Mutating a nanobody against a DUF4258 domain-containing protein

The target was a DUF4258 domain-containing protein from Bacillota: MLDKIRECIKEGKWAMTAHARARAGQRKIKDEEVVYALVNGEILENYPDDPRGPSALILGYTEDKRPLHVVCAFDPSGTLLIITVYEPQPPKWVDEKTRG

The starting nanobody, numbered sequentially along its chain rather than by an antibody scheme, was: QVQLQESGGGLVQAGGSLRLSCAASGQTLSLYTMGWFRQAPGKEREFVALIYLDDGITYYADSVQGRFTISRDNAETTVYLQMNSLKPEDTAVYYCAASEEDANNRPKLYDYWGQGTQVTVSS

All structures and binding outcomes here were predicted from models of the complex, not measured.

The first step, Y59W in the binder's CDR2, was predicted to be very harmful. Y59 had packed against target P51 and R52, whereas the variant could not be placed reliably on the target. The larger indole ring may not have fitted against this loop.

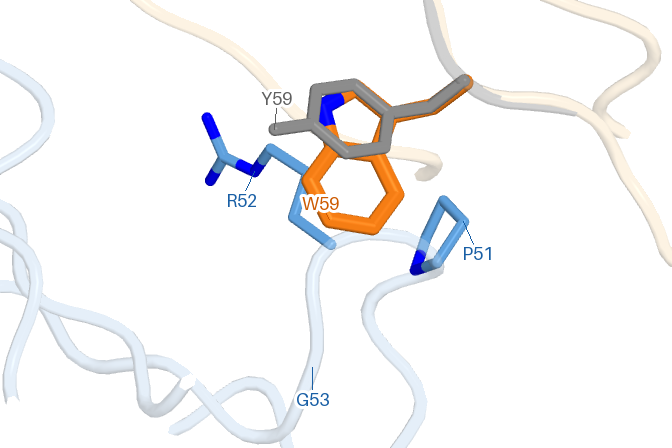
Y59W, laid onto the earlier design's pose beside target P51, R52 and G53, with the old side chain gray, the new one orange and target residues blue. The close-ups each come from a single predicted structure, whose polar contacts are dashed; some don't hold up in repeat predictions, and the text doesn't count them.

For L31Q + E101R, the predicted effect was strongly negative. In CDR1, L31 had rested on target R23 and made a backbone hydrogen bond to it. In CDR3, E101 had packed on target Y86 and formed a salt bridge with K92. The variant had no dependable binding mode. Reversing a charge beside a lysine was a plausible cause, but the two mutations could not be separated.

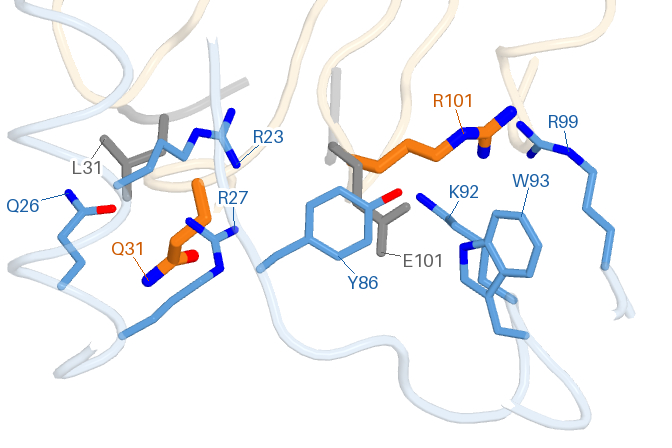
L31Q + E101R with target R23, R27, Y86 and K92.

A103Q, in CDR3, was predicted to be harmful. Alanine had only grazed target R52, and glutamine gained a backbone hydrogen bond to it. However, binder D102 lost its salt bridge with R52 and its packing on target V71, turning to target H19 instead. The longer side chain seemed to displace its neighbor.

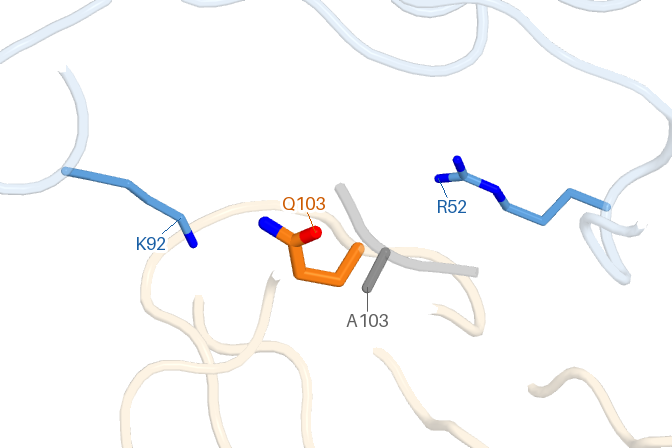
A103Q with target R52 and K92.

The next step, D55E + R106N, was predicted to be harmless, though it brought no gain. Binder position 55, in CDR2, stayed at the edge of the interface. R106, in CDR3, had hydrogen-bonded to the backbone of target N46, packed on Y47 and paired with D49, while asparagine made no lasting contact. The arginine therefore seemed less important than its contacts suggested.

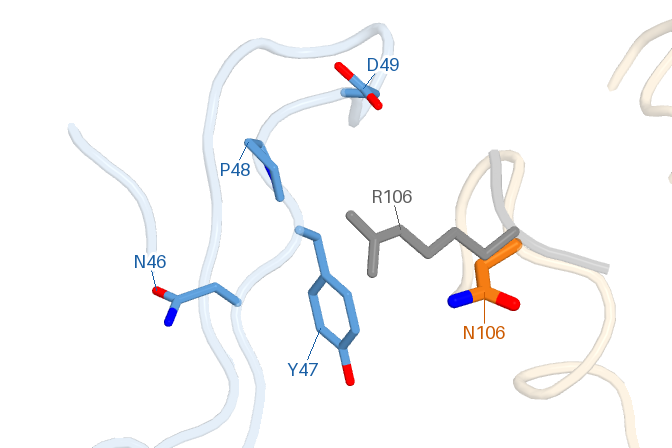
R106N with target N46, Y47, P48 and D49.

D102N + K108Q, both in CDR3, had a roughly neutral predicted effect and was not kept. N102 traded the salt bridge with target R52 for a backbone hydrogen bond, and packed on target H19 and I83 instead of V71 and T84. Q108 made a backbone hydrogen bond to target R99. A negative charge at binder position 102 was apparently not essential.

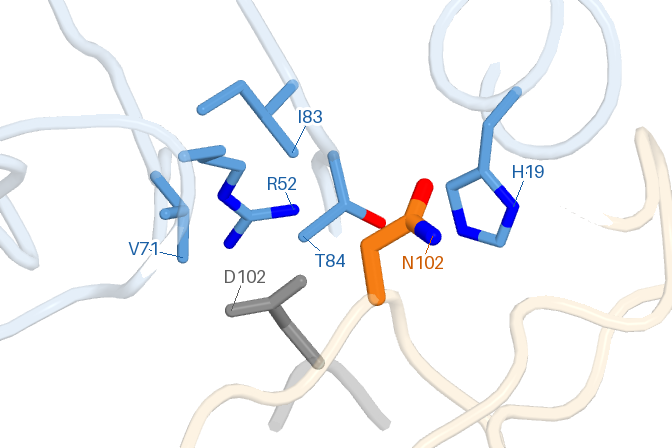
D102N with target H19, R52, V71, I83 and T84.

A103G was predicted to be helpful, and the variant became the best design so far. Like glutamine, glycine gained a backbone hydrogen bond to target R52, but this time no other contacts were lost. With no side chain and more backbone freedom, it may have let CDR3 approach without crowding.

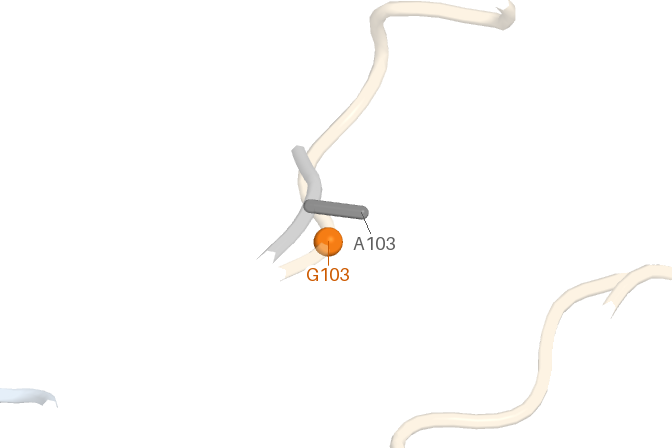
A103G, with no target residue close enough to be drawn.

On this new background, the predicted effect of Y59F + N105S was negative. F59 still packed on target P51 and R52. In CDR3, S105 kept the contact with P51 and the hydrogen bond to the backbone of target D49, but lost the bond to the D49 side chain. Binder L31 also stopped packing on target R23. Serine may have been too short, although the missing tyrosine hydroxyl could have contributed.

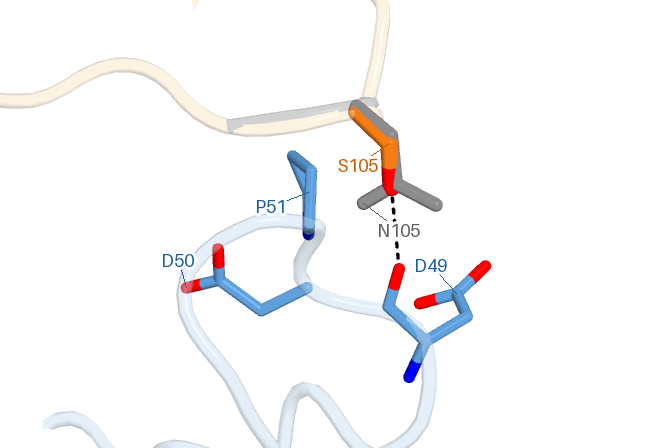
N105S with target D49, D50 and P51.

Y32R, in CDR1, was predicted to be very harmful. The tyrosine had made no persistent contact with the target, yet replacing it left the binder without a reliable placement. Lost contacts could not explain this, but the new positive charge may have been repelled by target R23 and R27 nearby.

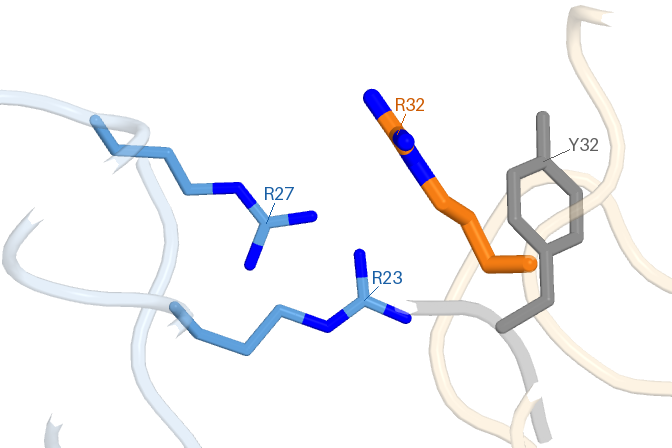
Y32R with target R23 and R27.

With N104P in CDR3, the predicted effect was strongly negative. Proline kept the packing on target D50 and also reached R52. Elsewhere, binder G103 lost its bond to R52, E101 its bond to target W93, and K108 its salt bridge with target E45. Proline restricts the backbone and lacks an amide hydrogen, so it probably distorted the loop.

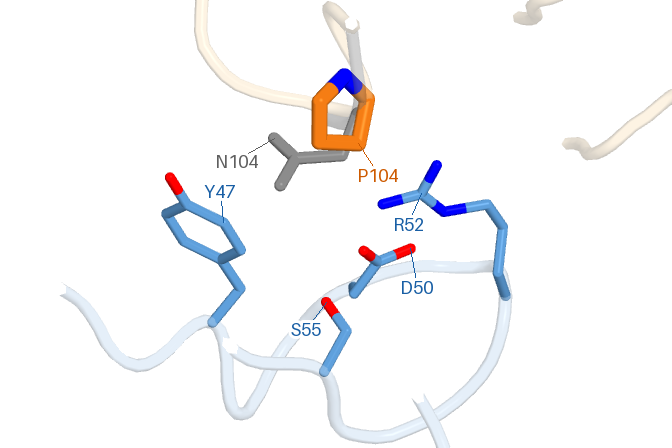
N104P with target Y47, D50, R52 and S55.

D102W + K108S was predicted to be helpful and was carried forward with A103G. Tryptophan gave up the salt bridge with target R52 but packed on target Y47, D50, V71 and I83, a largely hydrophobic patch suited to a broad ring. Serine removed both an attraction to target E45 and a like charge beside R99. Binder L31 and E101 gained backbone hydrogen bonds to target H19, and E101 paired with target R27, while binder Y52 lost its hydrogen bond to R52. This step alone could not assign the gain to either mutation.

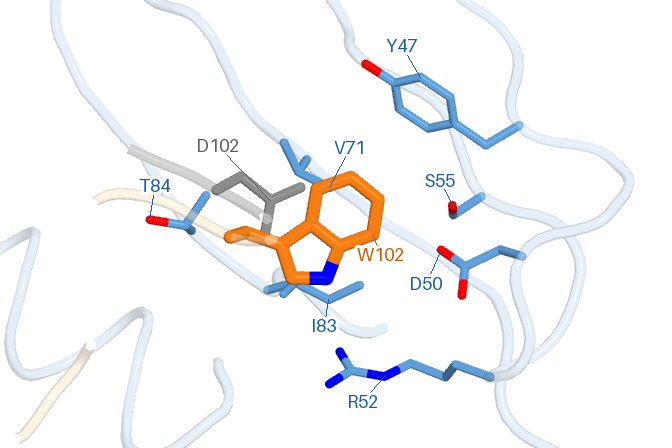
D102W with target Y47, D50, R52, V71, I83 and T84.

E101D was predicted to be harmful relative to that design. Aspartate retained the salt bridge with target R27 and the packing on Y86, but lost the backbone hydrogen bond to H19. Binder L31 also came off target A22. Charge alone was apparently not enough, and the extra methylene of glutamate may have allowed both side chain and backbone to reach their partners.

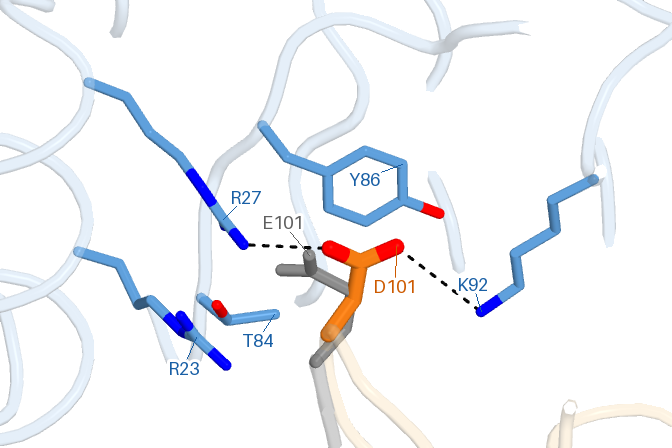
E101D with target R23, R27, T84, Y86 and K92.

For the reversion W102D, the predicted effect was negative. Aspartate recovered the salt bridge with target R52 but lost the packing on Y47, D50 and I83. The bonds from binder L31 and E101 to target H19 disappeared, as did the pairing of E101 with R27. Because S108 remained in place, this step showed that tryptophan itself improved the prediction, probably by filling the patch and positioning its neighbors.

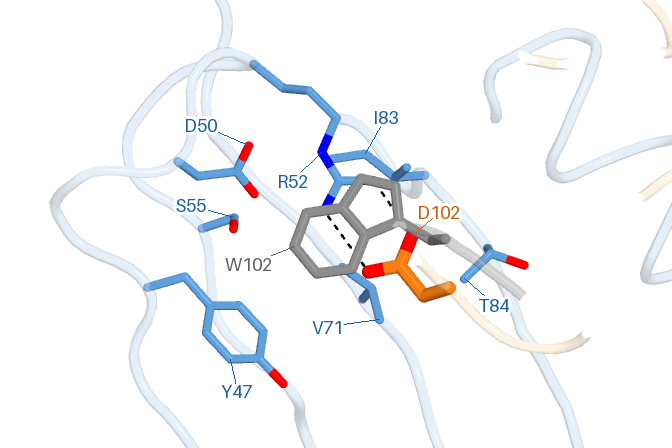
W102D with target Y47, D50, R52, V71, I83 and T84.

L109F, in CDR3, was predicted to be very harmful. Phenylalanine packed on target Y47, which leucine had only brushed in the best design so far. However, the contacts of binder E101 with target H19, binder N104 with target D50, and binder R106 with target N46 were lost. The rigid ring seemed to win a local contact by shifting the rest of the loop.

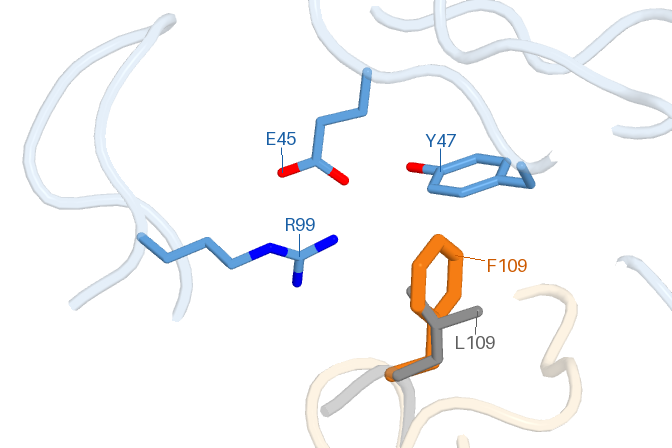
L109F with target E45, Y47 and R99.

The CDR3 pair E100R + S108L had a negative predicted effect. R100 kept the backbone hydrogen bond to target R23 and L108 gained packing on target R99, while binder L31 lost its bond to target H19. Another arginine near target R23 and R27 was a possible liability, though neither mutation was tested alone.

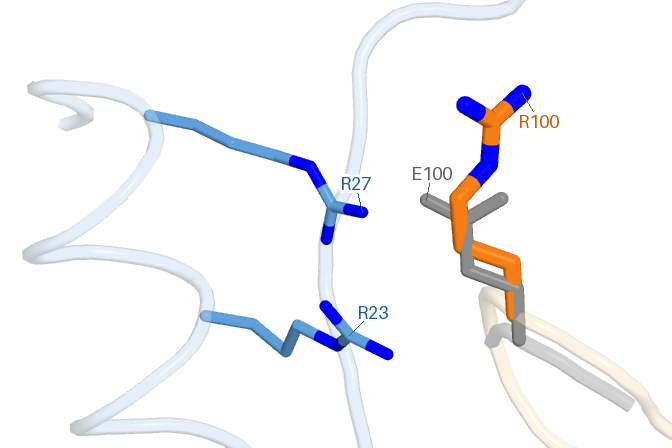
E100R with target R23 and R27.

Y32F was predicted to be harmless but no improvement, and tyrosine was retained. Both rings lay only lightly against target R23, so the hydroxyl appeared dispensable. Binder L31 lost its bond to target H19 here too, suggesting that this loss alone did not explain the preceding result.

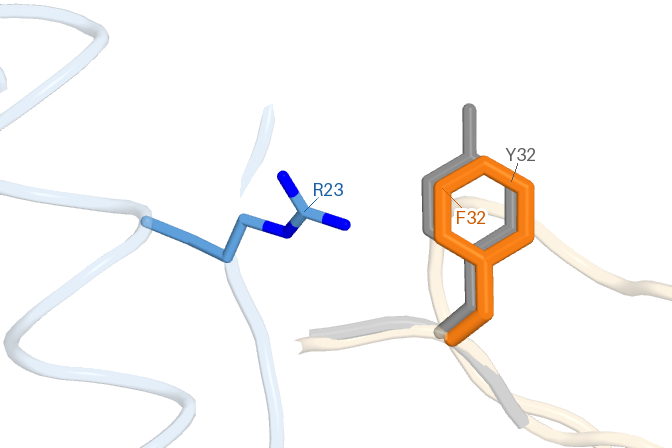
Y32F with target R23.

For Y59F + N104R, the predicted effect was strongly negative. Y59 had packed on target P51 and R52, and N104 on target D50, but the variant found no convincing position on the target. Since F59 had preserved its packing earlier, suspicion fell on the long, charged arginine near target R52, although it was not tested separately.

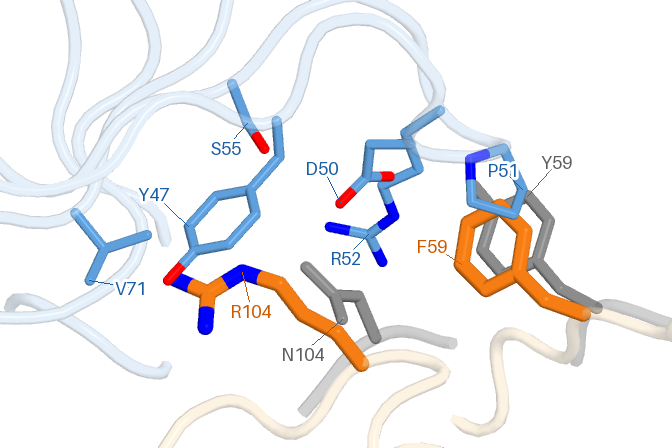
Y59F + N104R with target Y47, D50, P51 and R52.

E101S was predicted to be very harmful. Serine made backbone hydrogen bonds to target H19 and T84 and a hydrogen bond to K92, but gave up the salt bridge with R27 and the packing on Y86. Together with the milder penalty for aspartate, this suggested that both charge and length mattered in these basic surroundings.

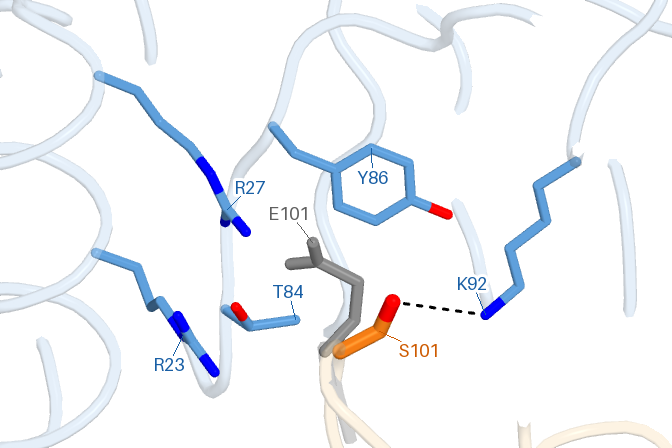
E101S with target R23, R27, T84, Y86 and K92.

The predicted effect of S108Y was positive, and it joined G103 and W102 in the best design so far. Serine had hardly reached target R99, whereas tyrosine packed against it and hydrogen-bonded to target E45. Binder E101 also gained packing and a hydrogen bond with target T84, although binder R106 lost its bond to target N46. Tyrosine probably suited this site because it could engage both an acid and a base without carrying a charge.

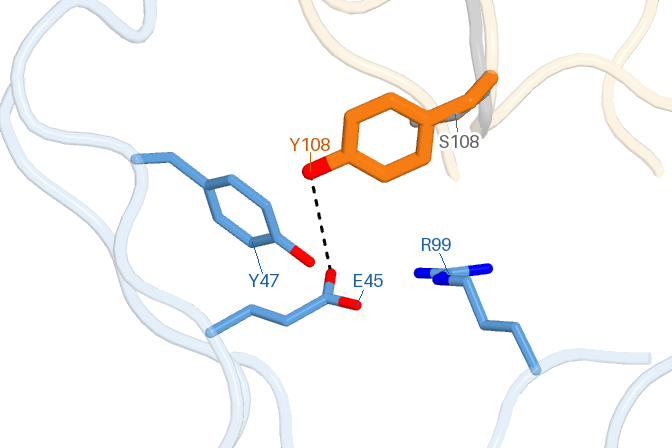
S108Y with target E45, Y47 and R99.

Y59R + N104V was predicted to be very harmful. R59 hydrogen-bonded to the backbone of target P51 but no longer packed on R52. V104 packed on target D50 and P51 but could not replace the hydrogen bond from asparagine to D50. Binder D54 and D55 gained salt bridges with target R52, while packing was lost between binder F47 and target P51, L31 and target A22, and E101 and target T84. The new polar contacts apparently did not make up for the poorer fit, and either mutation could have been responsible.

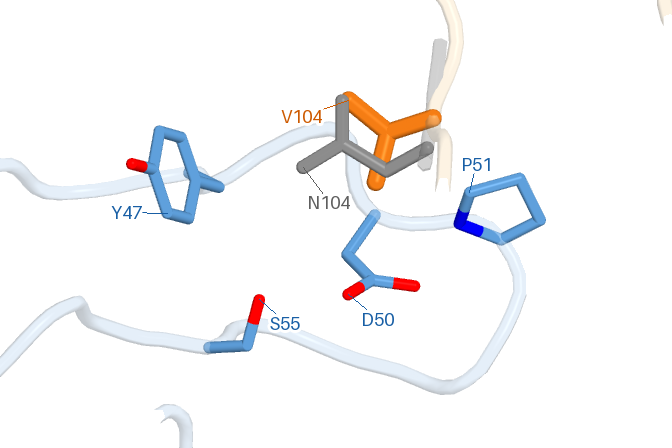
N104V with target Y47, D50, P51 and S55.

The best design overall carried D102W + A103G + K108Y relative to the start. It was predicted to bind far better than the starting nanobody, with a confidently modeled interface, and its sequence was: QVQLQESGGGLVQAGGSLRLSCAASGQTLSLYTMGWFRQAPGKEREFVALIYLDDGITYYADSVQGRFTISRDNAETTVYLQMNSLKPEDTAVYYCAASEEWGNNRPYLYDYWGQGTQVTVSS

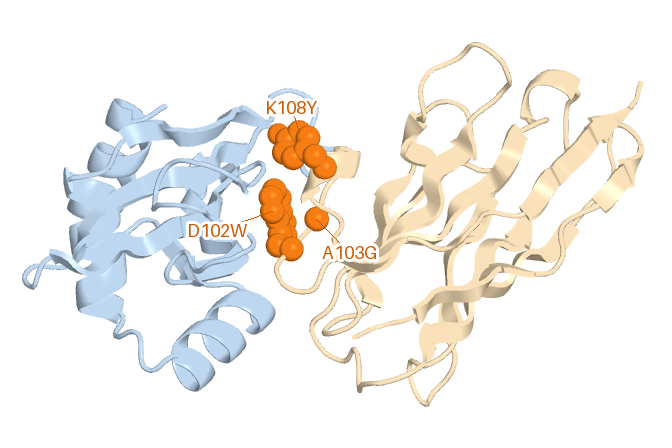
The final complex, with the target pale blue, the binder pale orange and the side chains that differ from the start as orange spheres.

Against this target, the predictions favored an interface carried mainly by CDR3. Binder position 101 called for glutamate, reaching target R27, T84 and Y86, and position 102 for a large aromatic ring on target Y47, V71, I83 and T84. Glycine was preferred at 103, and tyrosine at 108 between target E45 and R99. The asparagines at binder 104 and 105, bonded to target D50 and D49, were best left in place, as was Y59 against target P51 and R52. Binder L31, on target A22 and R23, and D111, paired with target K92, supported the interface, although neither was varied alone.

The predictions disfavored extra bulk at binder positions 59, 103 and 109, proline at 104, and a shorter or uncharged side chain at 101. Every variant that introduced an arginine fared worse, consistent with the target's many basic residues, though only Y32R tested this in isolation. New contacts tended to help only when the rest of the loop kept its fit.